Biochemist: What surface does this nanobody cover on its target, an HTH marR-type domain-containing protein from Pseudooceanicola?

Target sequence: MFDFAATLPHWINRLSFQIRATAQAGFSEAGLDLAPEEWAVLMVLWGRGPQRMTDLAAVTLRDRTTVTRIVDRMVKKGLVLRRAPDEDRRVVAIAATEAADALRPRVLAVIEPLIAQAMAGIPPEAAATALSVLRQISANLEPPSPSG

Starting nanobody: QVQLVESGGGSVQAGGSLRLSCAASGYTDGLADMGWFRQAPGKEREGVAALTVGSGYPYYADSVKGRFTVSLDNAKNTVYLQMNSLKPEDTALYYCAATEVYYFFTLRPELFQYWGQGTQVTVSA

Predicted starting complex, target first:
Amino acid sequence: MFDFAATLPHWINRLSFQIRATAQAGFSEAGLDLAPEEWAVLMVLWGRGPQRMTDLAAVTLRDRTTVTRIVDRMVKKGLVLRRAPDEDRRVVAIAATEAADALRPRVLAVIEPLIAQAMAGIPPEAAATALSVLRQISANLEPPSPSG
Amino acid sequence: QVQLVESGGGSVQAGGSLRLSCAASGYTDGLADMGWFRQAPGKEREGVAALTVGSGYPYYADSVKGRFTVSLDNAKNTVYLQMNSLKPEDTALYYCAATEVYYFFTLRPELFQYWGQGTQVTVSA
């Protein structure tokens, strides 16, 4: 008898939905108008600084058209802006605005307790092992590189 | 295996400054966050300041905002804590800590994997 609860793909898929729903409920309760893809982009920008569109697509595993649509909506909401770095005016980077940075404490006040709740009772070493396993699974699923 | 070694502690008068250093060695390429925690006698360990290794974006406990600055020298794998306008309430054993898992700007000690042995900071009235 095959037990789906004993498989990693089952739990990965289940957690994907739980994380989105939990974060969305938290933002709604706090009065923050942020969709899951929008706060994910902000977390990347706050963690890494300004990003090119290709780098955002790579981190989020979304196609360029989808990332462009998310960024356009966030520009209209005043959360991000496009700018050309001084070094190369042809390269467009996405950066968080001062208005988005002002929201950061409120976003973190929602996210930080949810992370604490989700990680309760899990030793940090176990969390690091889980991250390593998930990264390896992701790497194994990458298509082979074409010869150059 | 990450090893963390703190230095720079000592005694100062209220209003003074100290700079703490924490050198990281071993498998440091996987670190996501590094920061500082403290424990005063009879109190629980609390977060002080931390940063994300990639961007260097810092985050602080409310009690130290505007007085303390955390920074990172990536080339030396060393995180610093500049402590200005010190108060007697800042007296504590200060610990460096690090974790490989990105927790989105948390100062919760239970989420950090690696810990130094601590360096004492004493602030006289």
């Amino acid at each position: 008898m095959f037990d789906f609860a004993a498989t990693l793909p089952h739990w990965i898929n289940r957690l994907s939905f739980q994380i989105r729903a939990t974060a969305q409920a938290g933002f709604s309760e706090a009065g923050l108008d942020l969709a899951p893809e929008e706060w994910a982009v902000l977390m990347v920008l706050w963690g890494r600084g300004p990003q090119r569109m290709t780098d955002l697509a790579a981190v989020t595993l979304r196609d360029r058209t989808t990332v462009t649509r998310i960024v356009d909506r966030m520009v209209k909401k005043g959360l991000v802006l496009r700018r050309a770095p001084d070094e190369d005016r042809r390269v467009v980077a996405i950066a968080a605005t001062e208005a988005a940075d002002a929201l950061r404490p409120r976003v973190l006040a929602v996210i930080e307790p949810l992370i604490a709740q989700a990680m309760a009772g899990i030793p940090p070493e176990a969390a690091a092992t889980a991250l390593s396993v998930l990264r390896q699974i992701s790497a194994n699923l990458e298509p082979p590189s074409p010869s150059g | 295996q990450v090893q963390l070694v703190e230095s720079g502690g000592g005694s100062v008068q209220a209003g003074g400054s100290l700079r703490l250093s924490c050198a990281a060695s071993g498998y440091t390429d996987g670190l996501a966050d590094m920061g500082w925690f403290r424990q005063a006698p009879g109190k629980e360990r609390e977060g002080v300041a931390a940063l994300t290794v990639g961007s260097g974006y810092p985050y602080y406990a409310d009690s130290v905002k505007g007085r303390f600055t955390v920074s990172l020298d990536n080339a030396k794998n060393t995180v610093y804590l500049q402590m200005n306008s010190l108060k007697p309430e800042d007296t504590a054993l200060y610990y460096c800590a690090a974790t490989e898992v990105y927790y989105f700007f948390t100062l919760r000690p239970e989420l950090f994997q690696y810990w130094g042995q601590g360096t004492q900071v004493t602030v006289s009235a």

Structural biologist: A helical surface of hydrophobic side chains interspersed with charged ones. The binder's CDR3 loop lies across target residues including Met43, Glu112, Ile115, Met119 and Ala128, while CDR2 meets the target's Gly47 and Arg48. All structures and outcomes here are computed estimates, not measurements.

Biochemist: The first trial changes the binder's Pro58 to Gln, Val101 to Phe and Phe112 to Leu. What happens?

Structural biologist: Val101 rests on target Ala127 and Ala128, Phe112 grazes Pro124, and Pro58 has no steady partner. The variant ranks worse, so the starting design remains the current lead. No reliable pose emerges; phenylalanine may be too bulky against the alanines, but its effect isn't isolated.

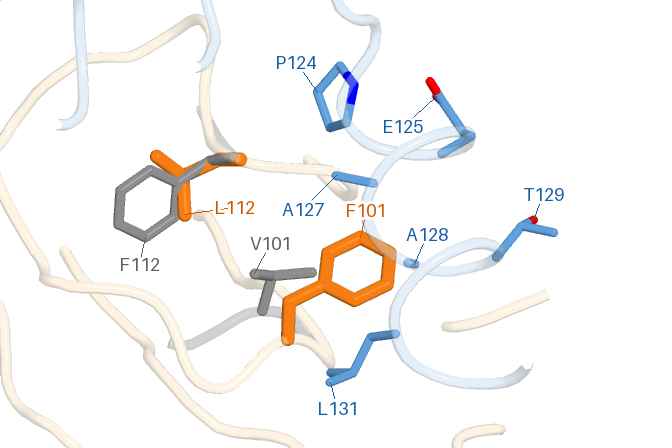
Val101 to Phe and Phe112 to Leu, overlaid on the earlier pose near target Pro124, Ala127 and Ala128, with old side chains gray, new ones orange and target residues blue. Throughout, dashed lines are the polar contacts of just the one model drawn; the text counts only contacts that most of the models share.

Biochemist: What about Tyr57 to Met, Glu110 to Gln and Phe112 to Trp?

Structural biologist: Tyr57 skims target Trp46 and Arg104, and the other two skim Pro124. Predicted affinity rises, making this the current lead. Met57 settles against Arg104, as does binder Phe105, and binder Thr52 and Tyr102 meet target Gly47. Gln110 and Trp112 stay peripheral. Flexible methionine may fit better, though the three mutations share the credit.

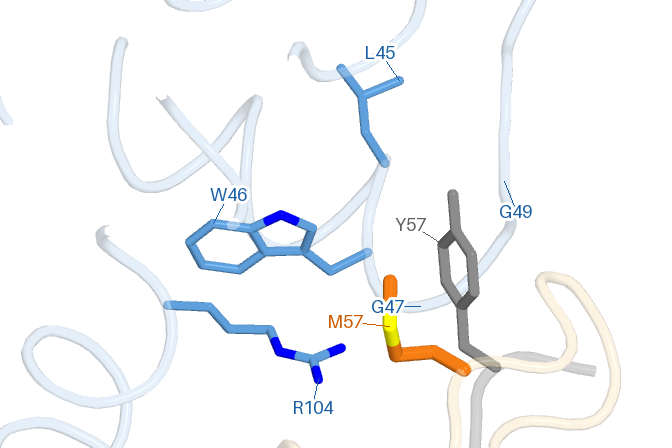
Tyr57 to Met beside target Trp46, Gly47 and Arg104.

Biochemist: And Ser55 to Trp, Phe105 to Trp and Gln113 to Val?

Structural biologist: Ser55 hydrogen-bonds to the backbone of target Trp46, Phe105 contacts target Trp46, Arg104 and Leu108, and Gln113 lies on Pro124. This ranks far worse and is dropped. The binder can't be placed confidently, so crowding by the tryptophans is only a guess.

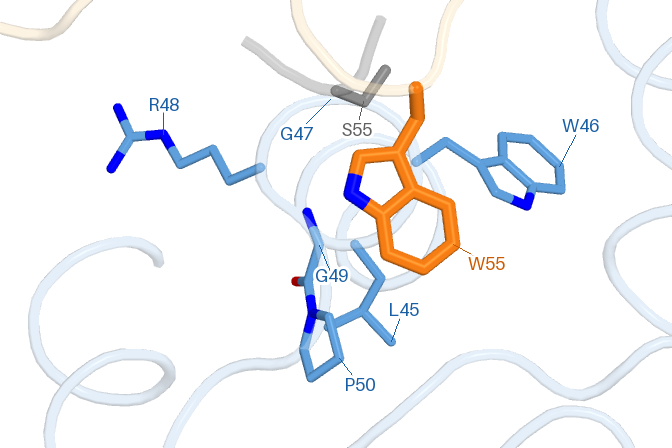
Ser55 to Trp near target Trp46, Gly47 and Arg48.

Biochemist: What does Phe104 to Leu do alone?

Structural biologist: That CDR3 ring sits against target Met43, Ile111 and Ile115. Predicted affinity falls, so phenylalanine stays. Leucine keeps only Ile115, suggesting it is too small to span this hydrophobic patch.

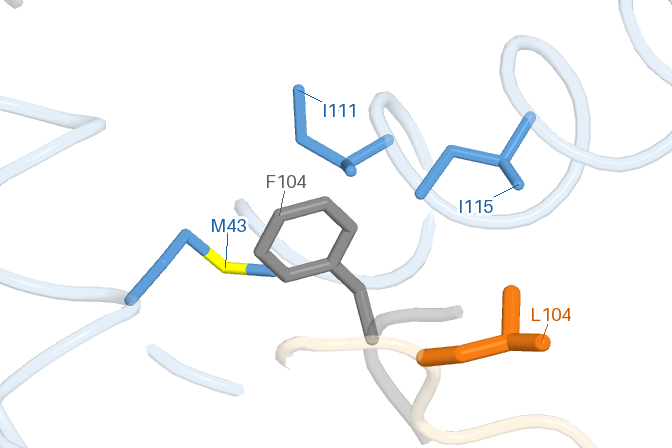
Phe104 to Leu with target Met43, Ile111 and Ile115.

Biochemist: And Leu111 to Phe, also in CDR3?

Structural biologist: Leu111 lies on target Ala116 and Met119. The mutation is predicted to be helpful and joins the current lead. Phenylalanine keeps both partners, and its broader face probably covers them better, although binder Phe105 loses contact with target Arg104.

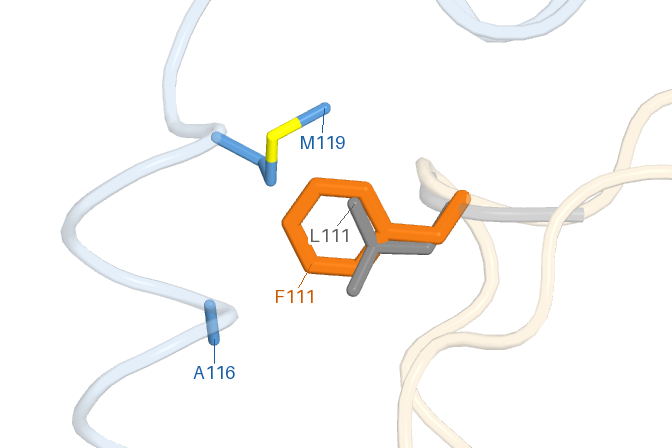
Leu111 to Phe beside target Ala116 and Met119.

Biochemist: How about Gly54 to Lys, Tyr103 to Asn and Phe104 to His?

Structural biologist: Gly54 brushes target Gly47 and Arg48, Tyr103 leans on Met119, and Phe104 occupies its hydrophobic patch. Predicted affinity falls sharply, and none is kept. Without a dependable pose, I can only suspect that polar side chains suit those greasy surfaces poorly, or that lysine repels Arg48.

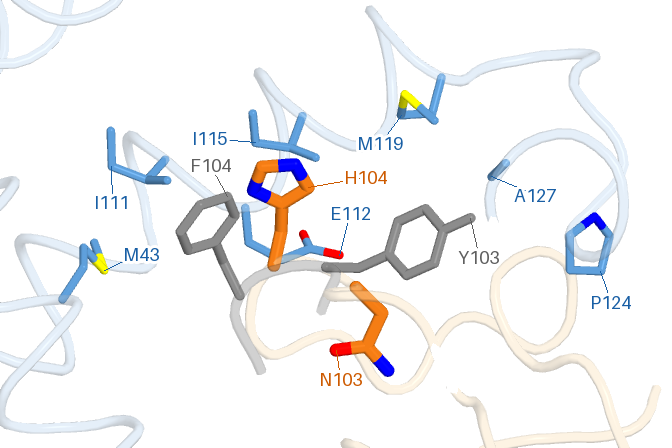
Phe104 to His and Tyr103 to Asn, overlaid on the earlier pose near target Met43, Ile115 and Met119.

Biochemist: What if the only mutation is Tyr103 to His?

Structural biologist: Tyrosine's partner is target Met119. The variant is predicted to bind more weakly and is set aside. Histidine loses Met119 and merely grazes target Glu112, so lost packing is the likely cost.

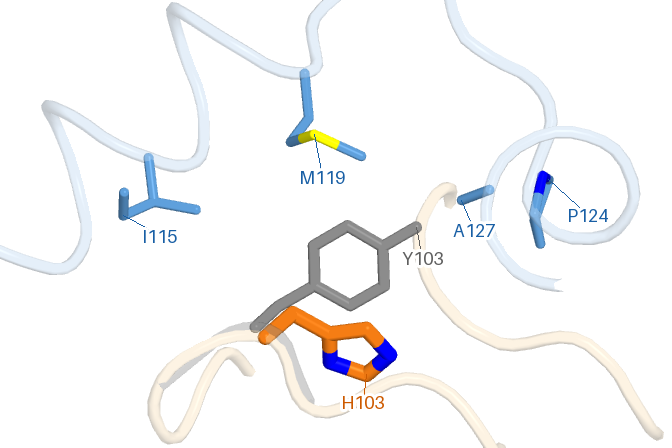
Tyr103 to His near target Ile115 and Met119.

Biochemist: Next, Pro58 to Ala, Glu100 to Leu and Phe104 to Val?

Structural biologist: Pro58 brushes target Arg104, Glu100 rests on Ala128, and Phe104 spans Met43, Ile111 and Ile115. The trial ranks far worse, leaving the current lead unchanged. Ala58 and Val104 have no steady partners, and Leu100 just reaches target Arg135. The pose shifts: binder Val101 leaves the alanines, and Tyr103 moves from target Met119 to Gly47 and Arg48. Losing the Phe104 anchor could explain this, though the other mutations may contribute.

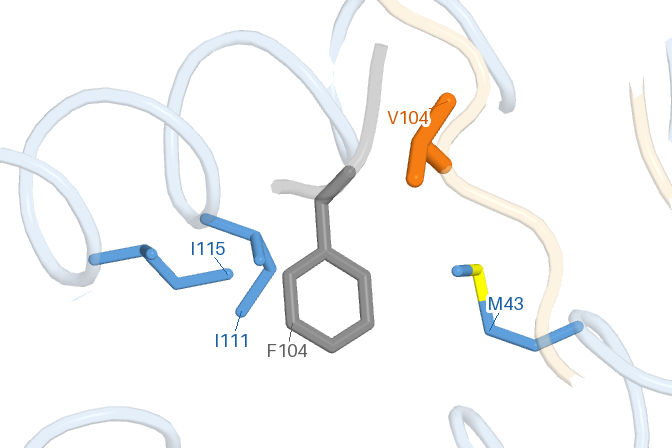
Phe104 to Val with target Met43, Ile111 and Ile115.

Biochemist: What about Thr106 to Leu?

Structural biologist: This CDR3 threonine touches target Glu112 and hydrogen-bonds to it. Replacing it is predicted to be very harmful, so it stays. Leucine still touches Glu112 but has no hydroxyl, which suggests the hydrogen bond is what matters.

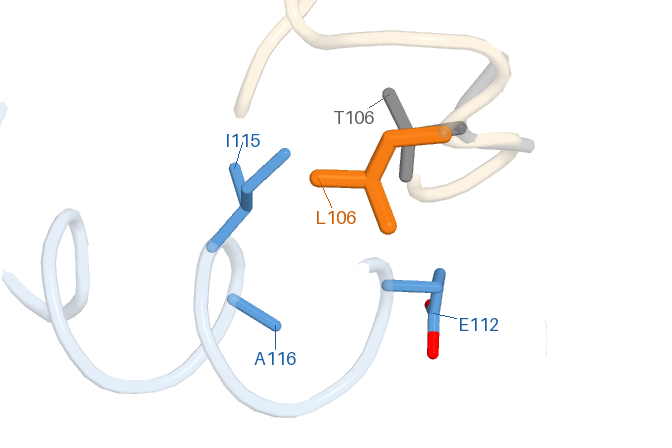
Thr106 to Leu beside target Glu112, Ile115 and Ala116.

Biochemist: And Gly54 to Glu, Tyr102 to Asn and Tyr103 to His?

Structural biologist: Gly54 lightly touches target Gly47 and Arg48, Tyr102 skims Met43 and Gly47, and Tyr103 contacts Met119. The combination is predicted to bind more tightly and becomes the current lead. Glu54 forms a salt bridge with Arg48, Asn102 has no steady partner, and His103 here keeps Met119. Binder Val101 gains target Leu131, while Ser55 loses its bond to target Trp46. The salt bridge plausibly helps, but it isn't isolated. Since His103 alone ranks worse, its companions may offset or remove its cost.

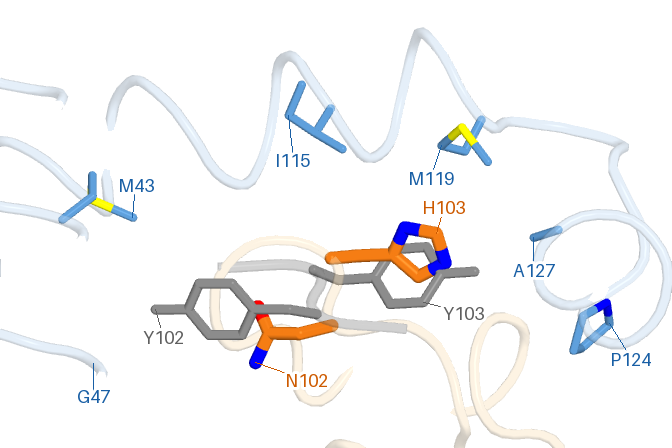
Tyr103 to His and Tyr102 to Asn near target Met43, Gly47 and Met119.

Biochemist: How does Phe104 to Trp fare?

Structural biologist: Phenylalanine still covers target Met43, Ile111 and Ile115. Tryptophan ranks worse and is not adopted. It keeps those partners and adds target Trp39, so the contacts don't explain the result. Perhaps the larger ring fits awkwardly.

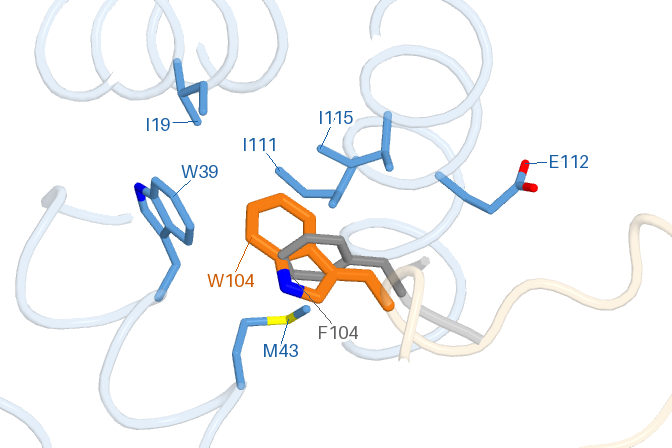
Phe104 to Trp among target Trp39, Met43, Ile111 and Ile115.

Biochemist: And Phe111 to Trp?

Structural biologist: Phe111 covers target Ala116 and Met119. Predicted affinity falls steeply, so phenylalanine remains. Tryptophan retains both and also reaches target Ile115. Nothing there accounts for the drop, though the site may have a size limit.

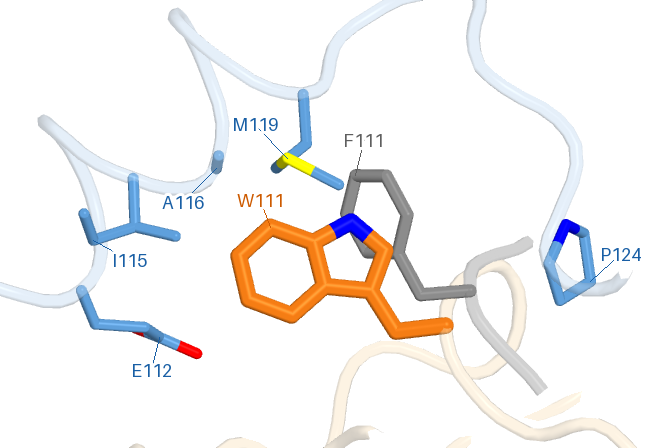
Phe111 to Trp beside target Ile115, Ala116 and Met119.

Biochemist: What of His103 to Phe, Phe104 to Tyr and Phe111 to Ile?

Structural biologist: His103 and Phe111 share target Met119, Phe111 also meets Ala116, and Phe104 fills its usual patch. This set ranks far worse and is discarded. In a shifted pose, Phe103 only grazes target Met43, Tyr104 loses it, and the binder's Ile111 just brushes target Leu131. Binder Val101 loses its partners too. New polar contacts, including a salt bridge from binder Glu100 to target Arg135, apparently can't replace that packing.

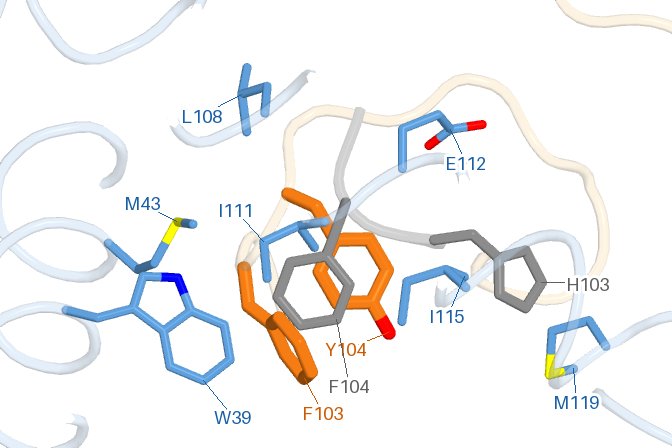
Phe104 to Tyr and His103 to Phe near target Met43, Ile111, Ile115 and Met119.

Biochemist: In CDR2, what about Glu54 to Leu, Ser55 to Gln and Met57 to Trp?

Structural biologist: Glu54 pairs with target Arg48, Ser55 touches Arg48 and bonds to Gly47's backbone, and Met57 lies against Trp46 and Arg104. The variant is predicted to bind much more weakly, so the current lead stands. Trp57 adds Gly47, but Leu54 has no steady contact and Gln55 only skims Gly47. Losing the salt bridge and hydrogen bond probably outweighs the added packing.

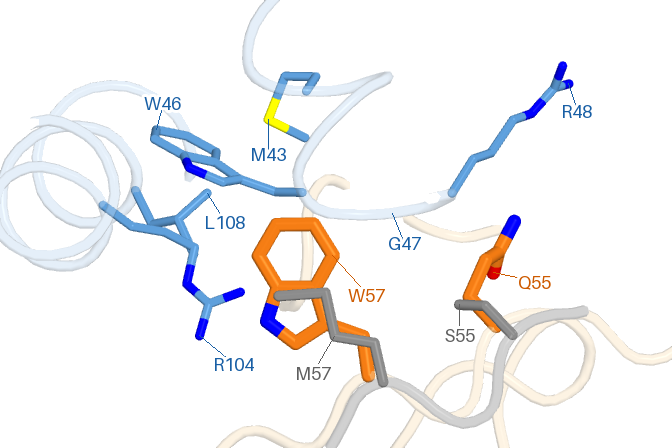
Met57 to Trp and Ser55 to Gln near target Trp46, Gly47, Arg48 and Arg104.

Biochemist: And Glu54 to Gln, Glu100 to Leu and Val101 to Ile?

Structural biologist: Glu54 has its bridge to target Arg48, Glu100 touches Ala128, and Val101 contacts Ala127, Ala128 and Leu131. Together the mutations are predicted to be very harmful, and none carries forward. Gln54 touches Arg48 without the bridge, Leu100 makes only glancing contacts, and Ile101 keeps valine's partners. The lost charge pair is a reasonable suspect, though not separately tested.

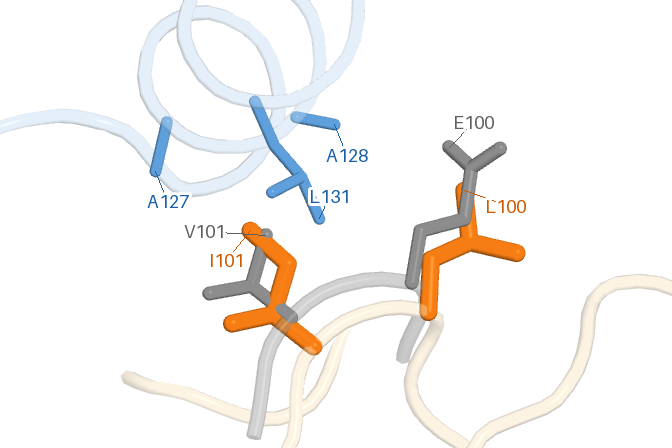
Val101 to Ile and Glu100 to Leu beside target Ala127, Ala128 and Leu131.

Biochemist: Which design is best overall?

Structural biologist: The one carrying Gly54 to Glu, Tyr57 to Met, Tyr102 to Asn, Tyr103 to His, Glu110 to Gln, Leu111 to Phe and Phe112 to Trp. It ranks far better than the start, and its interface is predicted with moderate confidence.

Its sequence: QVQLVESGGGSVQAGGSLRLSCAASGYTDGLADMGWFRQAPGKEREGVAALTVESGMPYYADSVKGRFTVSLDNAKNTVYLQMNSLKPEDTALYYCAATEVNHFFTLRPQFWQYWGQGTQVTVSA

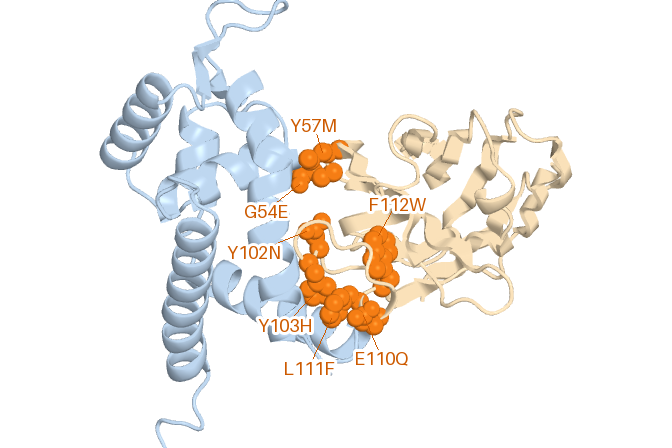
The final complex, with the target pale blue, the binder pale orange and side chains that differ from the start as orange spheres.

Biochemist: So what does this target want from a binder?

Structural biologist: The predictions favor closely sized hydrophobic side chains in CDR3: Phe104 against target Met43, Ile111 and Ile115, Phe111 against target Ala116 and Met119, and probably compact Val101 against the alanines. Around these, they favor partners for the target's charges: Thr106's hydroxyl and the unchanged Arg108's salt bridge at target Glu112, and, on evidence from combined mutations only, an acidic residue at binder position 54 facing target Arg48, with small Ser55 and flexible Met57 nearby. They disfavor shrinking the binder's phenylalanines at 104 and 111, enlarging either to tryptophan, or trading Thr106's hydrogen bond for a purely hydrophobic contact.